Interviewer: The starting design is a nanobody against a carboxypeptidase regulatory-like domain-containing protein from Chitinibacteraceae.

Nanobody: QVQLVESGGGLVQAGGSLRLSCAASGRTSSIFSMGWFRQAPGKEREFVAVVFWLGGITDYAHSVKGRFTISRDNAKNTVYLQMNSLKPEDTAVYYCAVITPGSKSGKYDYWGQGTQVTVSS

Target: MTRFRKMGTYGALWLALAAPLFAADPAAQPNFVTGGVGDEELASLNAVKPQYNVRLLLTQKDGAYIAGVPVTIVDRKGATVLEAESKGPHLFVQLPDGSYRISATYEGKTLARSVSVKGNAARNVHFAW

Folding the sequences together gives this model.
């Protein structure tokens, strides 16, 4: 776990990477995927789900789904491992063994959960607002 | 398009149990979640339970947690609500609802006609 940085990209090299973050190339980011809006995205997420050991579900309390949620994951030392915006109710990430704190914000309310990642055991985390 | 048909409602004494079923037809591969809601006379419809298709996570309204269990049948496009330790306050019309992945704003797109549950004291 020598280097992590936030976010995936859409299309061209992210011009937002000119922002203040220490961007590593995409291969150095933790592997993550987000989406689930529409049949094709949901099917794609289902197909790749086993490749990710931390799996977020983002909804309102009654189960209505949410997108556009800023998600931050920090490790035990407080270093940012992931900084991404959800593109649907699902965000899956592959993290090395360790302890992490996951934060998600919707409509000004931040929810947080601590997770321990060990081996290939999947961690399902449901944030409901 | 998804069509929902509820069944299993009826009259039961307090402390009893009922099992509701909701059969979905149509494009079930396009389901994000299925849930149960209820509406008592003169009250707003309220959330009861939900199951999310990808991952199988379930969640419940506080008032029913520990007494009600939502489940789905992987071989059929059916969800169930097992209702135990029923109270007169559980008396309502129970509706099944579904969110599809194409839903605008992520809200429940399709609703069943409802099934009456009456719990006598």
């Amino acid at each position: 776990m020598t280097r992590f940085r936030k976010m995936g990209t859409y299309g061209a090299l992210w011009l937002a990477l000119a922002a203040p973050l220490f961007a590593a190339d995409p291969a150095a980011q933790p592997n993550f995927v987000t989406g689930g809006v529409g049949d094709e995205e949901l099917a794609s997420l289902n197909a790749v789900k086993p490749q990710y050991n931390v799996r977020l579900l983002l909804t309102q309390k009654d189960g209505a789904y949410i997108a556009g949620v800023p998600v931050t994951i920090v490790d035990r030392k407080g270093a940012t491992v992931l900084e991404a915006e959800s593109k649907g109710p699902h965000l899956f990430v592959q993290l090395p063994d360790g302890s992490y704190r996951i934060s998600a914000t919707y409509e000004g309310k931040t929810l947080a959960r601590s997770v321990s990642v060990k081996g290939n055991a999947a961690r399902n985390v449901h944030f409901a607002w | 398009q998804v069509q929902l048909v509820e069944s299993g409602g009826g009259l039961v004494q307090a402390g009893g149990s009922l099992r509701l079923s909701c059969a979905a037809s149509g494009r079930t591969s396009s389901i994000f979640s299925m849930g149960w809601f209820r509406q008592a006379p003169g009250k707003e419809r309220e959330f009861v339970a939900v199951v999310f298709w990808l991952g199988g996570i379930t969640d419940y309204a506080h008032s029913v947690k520990g007494r009600f269990t939502i489940s789905r049948d992987n071989a059929k496009n059916t969800v169930y609500l097992q209702m135990n330790s029923l109270k007169p306050e559980d008396t309502a019309v129970y509706y099944c609802a579904v969110i599809t992945p194409g839903s605008k704003s992520g809200k429940y797109d399709y609703w069943g006609q409802g099934t009456q549950v009456t719990v006598s004291s």

How does it sit?

Designer: All structures and effects here come from computation, not experiment. Numbering is sequential along each chain, without an antibody scheme.

The binder's F32 in CDR1 and F52 in CDR2 rest on target strand residues L57 and T59, while its L54 reaches target L42, H90 and F92. CDR3 hydrogen-bonds to the target's loops at G38, D62 and Y65. This is our first baseline.

Interviewer: Is the L54→E variant a weaker or stronger partner for the target?

Designer: Much weaker, the prediction suggests. Leucine touches target L42, N46, K49, H90 and F92, whereas glutamate yields no reliable pose. A charge probably suits this partly greasy patch poorly.

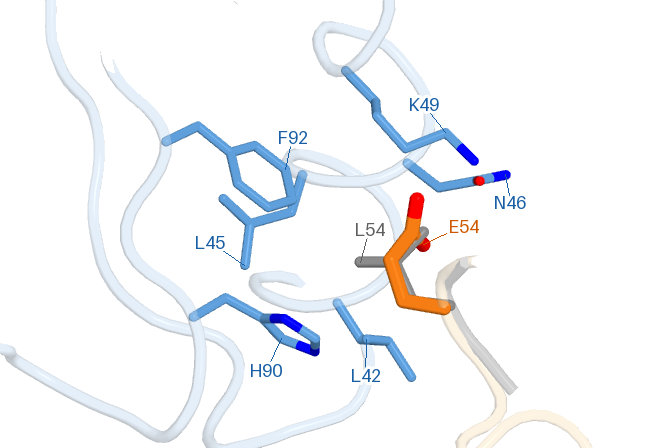
L54→E overlaid on the baseline pose near target L42, H90 and F92, with the old side chain gray, the new orange and target residues blue. Throughout, dashed lines are the polar contacts of just the one model drawn; the discussion ignores those that don't recur across predictions.

Interviewer: If Y108→R were made, would binding suffer?

Designer: Yes, predicted binding suffers badly. This CDR3 tyrosine hydrogen-bonds to the backbone of target D62. With arginine the binder cannot be placed confidently, so that bond or the ring may matter.

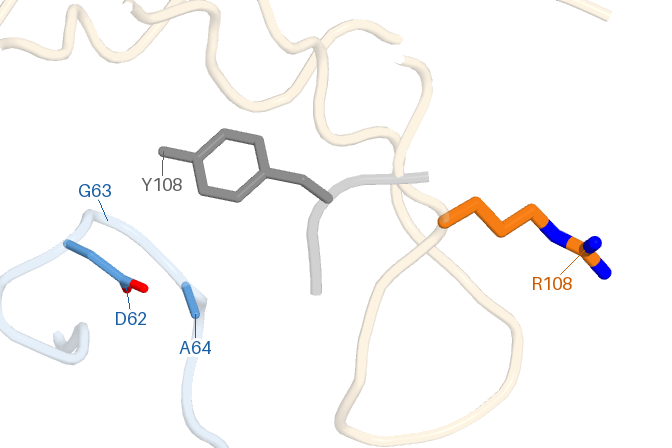
Y108→R on the baseline pose, beside target D62, G63 and A64.

Interviewer: Is S103→T likely to make the binder stickier?

Designer: No, it is predicted to be less sticky. Both residues hydrogen-bond through their backbone to target Y65, but binder P101 loses its own bond to Y65. The extra methyl may nudge CDR3.

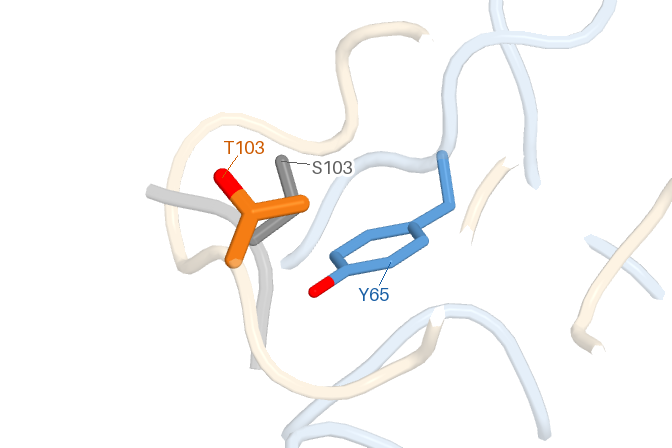
S103→T beside target Y65.

Interviewer: Would S33→G/P101→V/Y108→R hurt the binder's grip?

Designer: Yes, the modelled grip weakens greatly, leaving no dependable pose. In the baseline, S33 grazes target G63, and P101 lies against target G38, D39 and L42. Y108→R is damaging alone, so the other two substitutions cannot be judged.

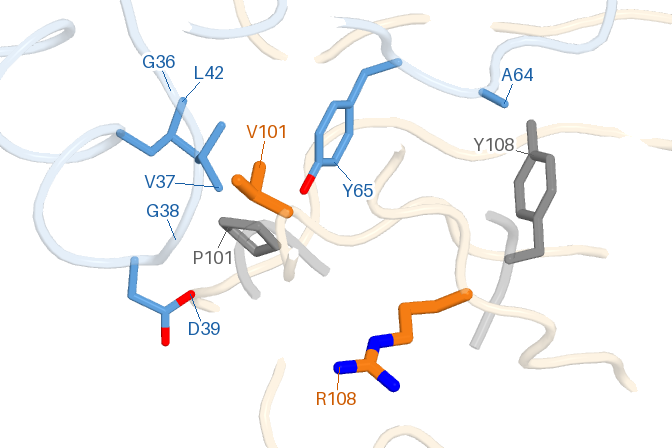
P101→V/Y108→R near target G38, D39, L42 and Y65.

Interviewer: Does R27→Y/S29→W/F52→I bind more tightly than the baseline?

Designer: No, far less tightly by prediction, and its placement is uncertain. R27 and S29 in CDR1 make no steady contact, while F52 touches target L57, T59, G63 and H126. Losing that ring is a plausible cause, though this step doesn't isolate it.

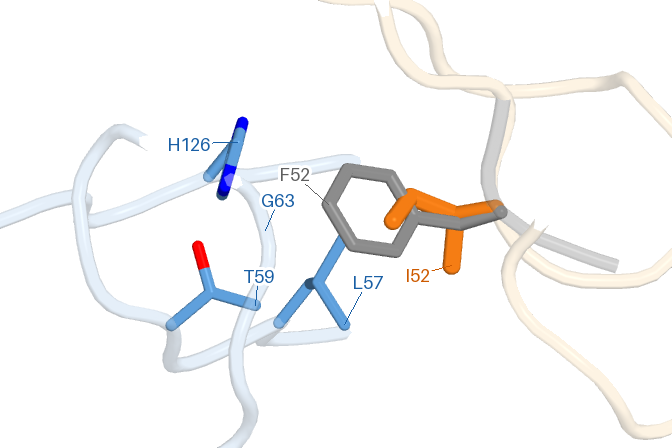
F52→I on the baseline pose, among target L57, T59, G63 and H126.

Interviewer: Is F32→Y/I99→A/P101→G something I'd regret ordering?

Designer: Probably; computed binding gets much worse, with no trustworthy pose. All three original residues contact target Y65. Trimming two side chains and adding a hydroxyl to the other may spoil that fit, but their effects cannot be separated.

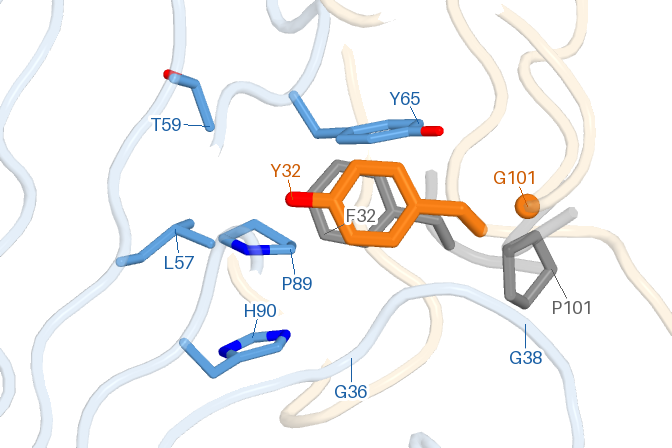
F32→Y/P101→G near target G38, L57, Y65 and H90.

Interviewer: Is F32→V alone a weaker or stronger partner?

Designer: Far weaker, it appears from the model. Phenylalanine spans target L57, T59, Y65, P89 and H90, while valine gives no settled pose. Hydrophobicity without the ring's reach seems insufficient.

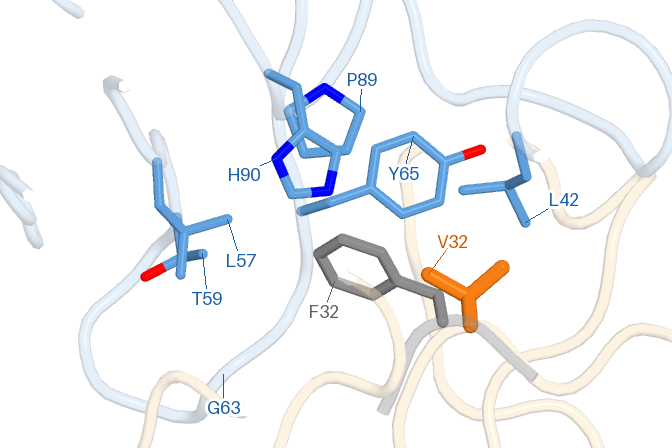
F32→V among target L57, T59, Y65, P89 and H90.

Interviewer: Would binding suffer with P101→Y?

Designer: No, predicted binding improves greatly, making this the baseline. Tyrosine keeps the backbone hydrogen bonds to target G38 and Y65, lies against G36, L42 and H90, and adds a hydrogen bond to H90. It seems to fill space that proline cannot reach. Binder S33 also gains a bond to the backbone of target G63, although a few contacts elsewhere disappear.

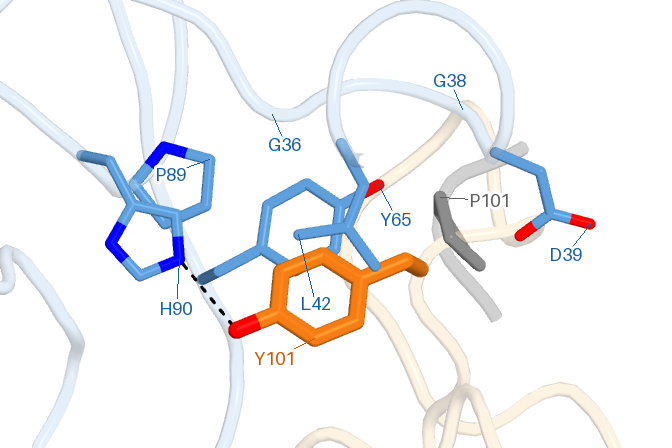
P101→Y among target G36, G38, L42, Y65 and H90.

Interviewer: Is S103→M likely to make it stickier?

Designer: No, less sticky is the expectation. The backbone bond to target Y65 survives, but contacts shift elsewhere and binder S33 loses its bond to target G63. Like threonine, methionine adds no contact of its own, suggesting that small serine fits the loop better.

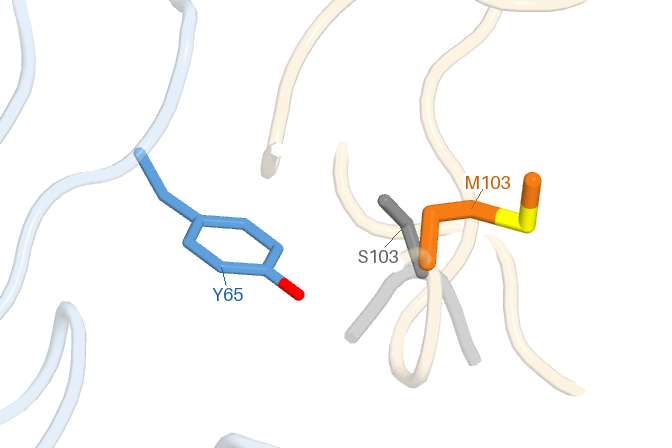
S103→M beside target Y65.

Interviewer: Would F52→Q hurt the grip?

Designer: Yes, severely, according to the prediction. The ring now rests on target T59, G63 and H126, and glutamine leaves the pose unresolved. Together with the earlier isoleucine variant, this suggests a need for a broad aromatic face.

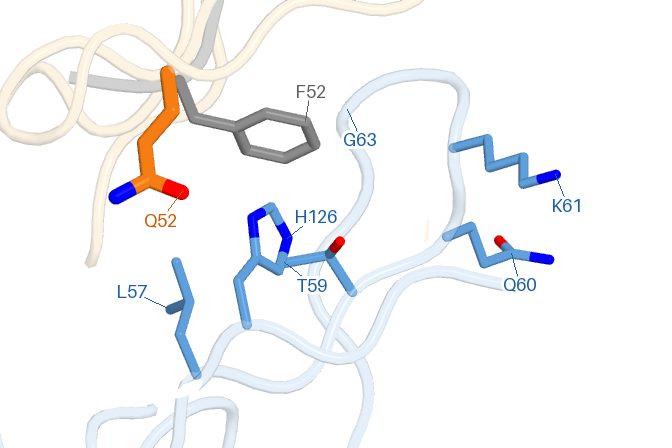
F52→Q on the baseline pose, near target T59, G63 and H126.

Interviewer: Does G106→P bind more tightly than the baseline?

Designer: No, much less tightly in the model. Glycine shares a backbone-to-backbone hydrogen bond with target Y65. Proline touches Y65 but loses that bond, plausibly because it lacks an amide hydrogen and restricts the loop. Binder Y101 loses its bond to Y65 too.

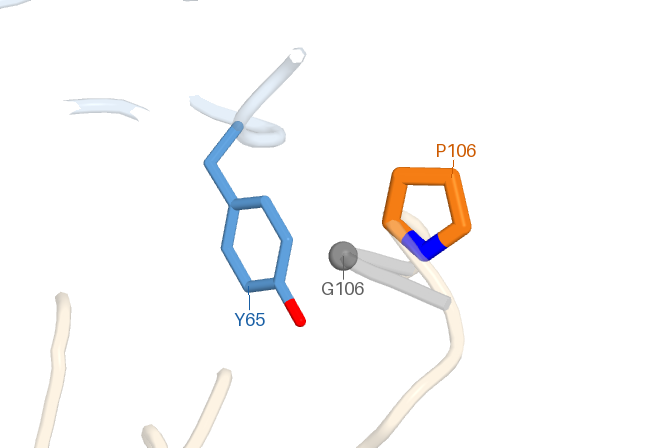
G106→P beside target Y65.

Interviewer: Would I regret ordering I99→V?

Designer: No, computed binding improves, and valine joins the baseline. This CDR3 position gives up target A64 but keeps Y65, while binder S33 and Y108 settle against target G63. The shorter side chain may let its neighbors approach more closely.

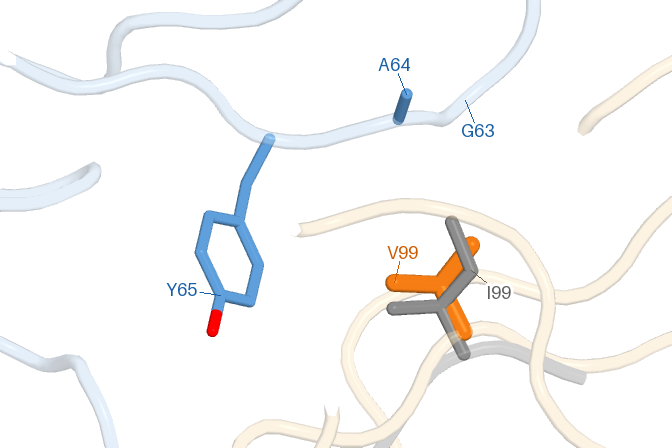
I99→V near target G63, A64 and Y65.

Interviewer: Does D59→K make a weaker or stronger partner?

Designer: A far weaker one is predicted, with no convincing pose. This CDR2 aspartate only brushes target K61, but lysine would put two positive charges close together, so repulsion is a reasonable guess.

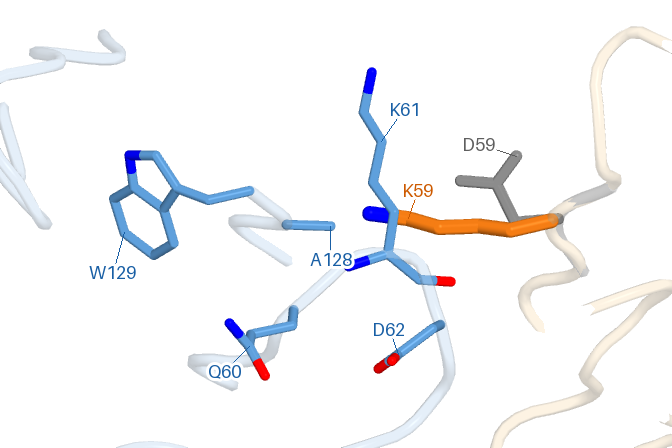
D59→K on the baseline pose, near target Q60, K61 and D62.

Interviewer: If L54→F/I57→F/G102→S were made, would binding suffer?

Designer: No, it is expected to improve, and all three enter the baseline. By now L54 only skims the target, whereas F54 lies against target R55, L57, H90, F92 and N124. Binder F57 keeps isoleucine's contact with target H126 and adds L57, N124 and V125. In CDR3, S102 hydrogen-bonds to target D39, which glycine hardly reached. The rings probably cover the strands better, but no single substitution can take the credit.

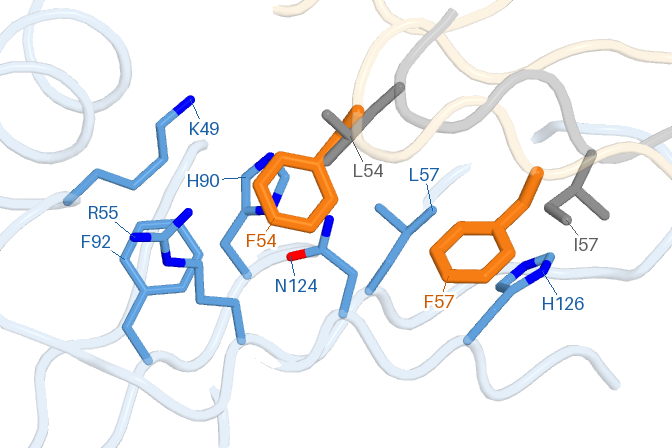
L54→F/I57→F against target R55, L57, F92, N124 and H126.

Interviewer: Is G106→E likely to make the binder stickier?

Designer: No, the model makes it less sticky. The backbone bond with target Y65 goes, and glutamate finds no lasting contact. Since proline also loses that bond, the loop may need a shape that glycine adopts most easily.

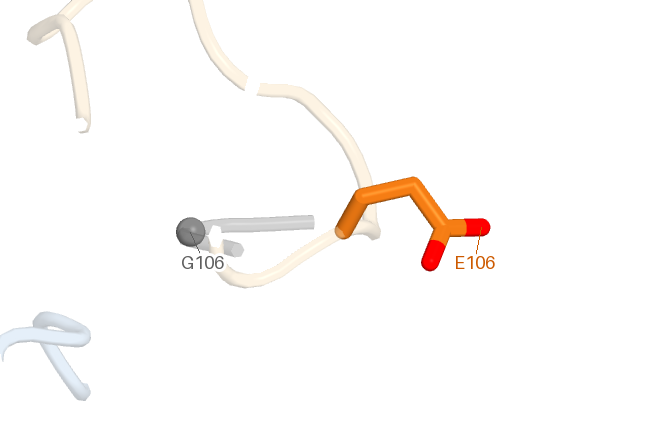
G106→E, with the old binder laid onto the new pose and no target residue close enough to draw.

Interviewer: Would S30→Y hurt the grip?

Designer: No, predicted binding holds about steady, so the baseline stays. In CDR1, tyrosine leans on target D39 and L42, which serine only grazes, and binder R27 gains a salt bridge to D39. However, binder Y101 loses its bond to target Y65, perhaps cancelling those gains.

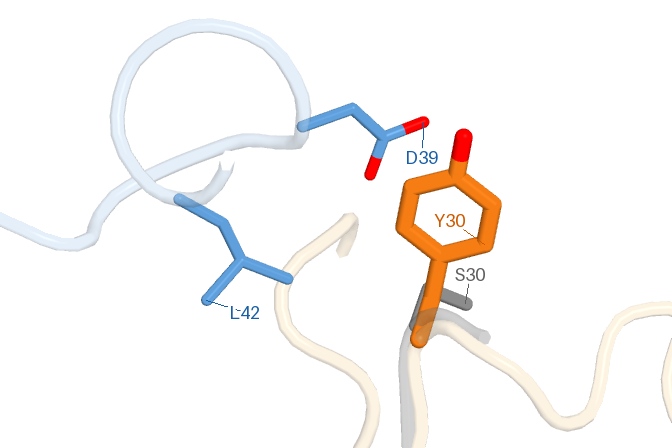
S30→Y beside target D39 and L42.

Interviewer: Which design comes out best overall?

Designer: The one carrying L54→F/I57→F/I99→V/P101→Y/G102→S. It is predicted to bind far better than the start, with a confidently modelled interface.

Its sequence is: QVQLVESGGGLVQAGGSLRLSCAASGRTSSIFSMGWFRQAPGKEREFVAVVFWFGGFTDYAHSVKGRFTISRDNAKNTVYLQMNSLKPEDTAVYYCAVVTYSSKSGKYDYWGQGTQVTVSS

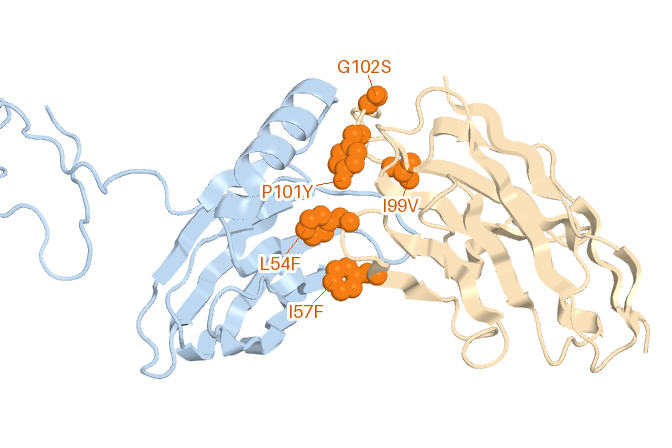
The final complex, with the target pale blue, the binder pale orange and side chains that differ from the start as orange spheres.

Interviewer: What does this target want from a binder?

Designer: The predictions favor aromatic rings over the target's strands and hydrogen bonds along its loops. On the binder, that means phenylalanine at 32 and 52, tyrosine at 101 reaching target H90, and tyrosine at 108 holding the backbone of target D62. Binder F54, F57 and S102 are favored as a group.

Around target Y65, they favor compact binder residues: valine at 99, serine at 103 and glycine at 106. They argue against removing the rings at 32, 52 or 108, placing a negative charge at 54 or a positive one at 59, and adding bulk that disturbs CDR3's backbone bonds to target Y65.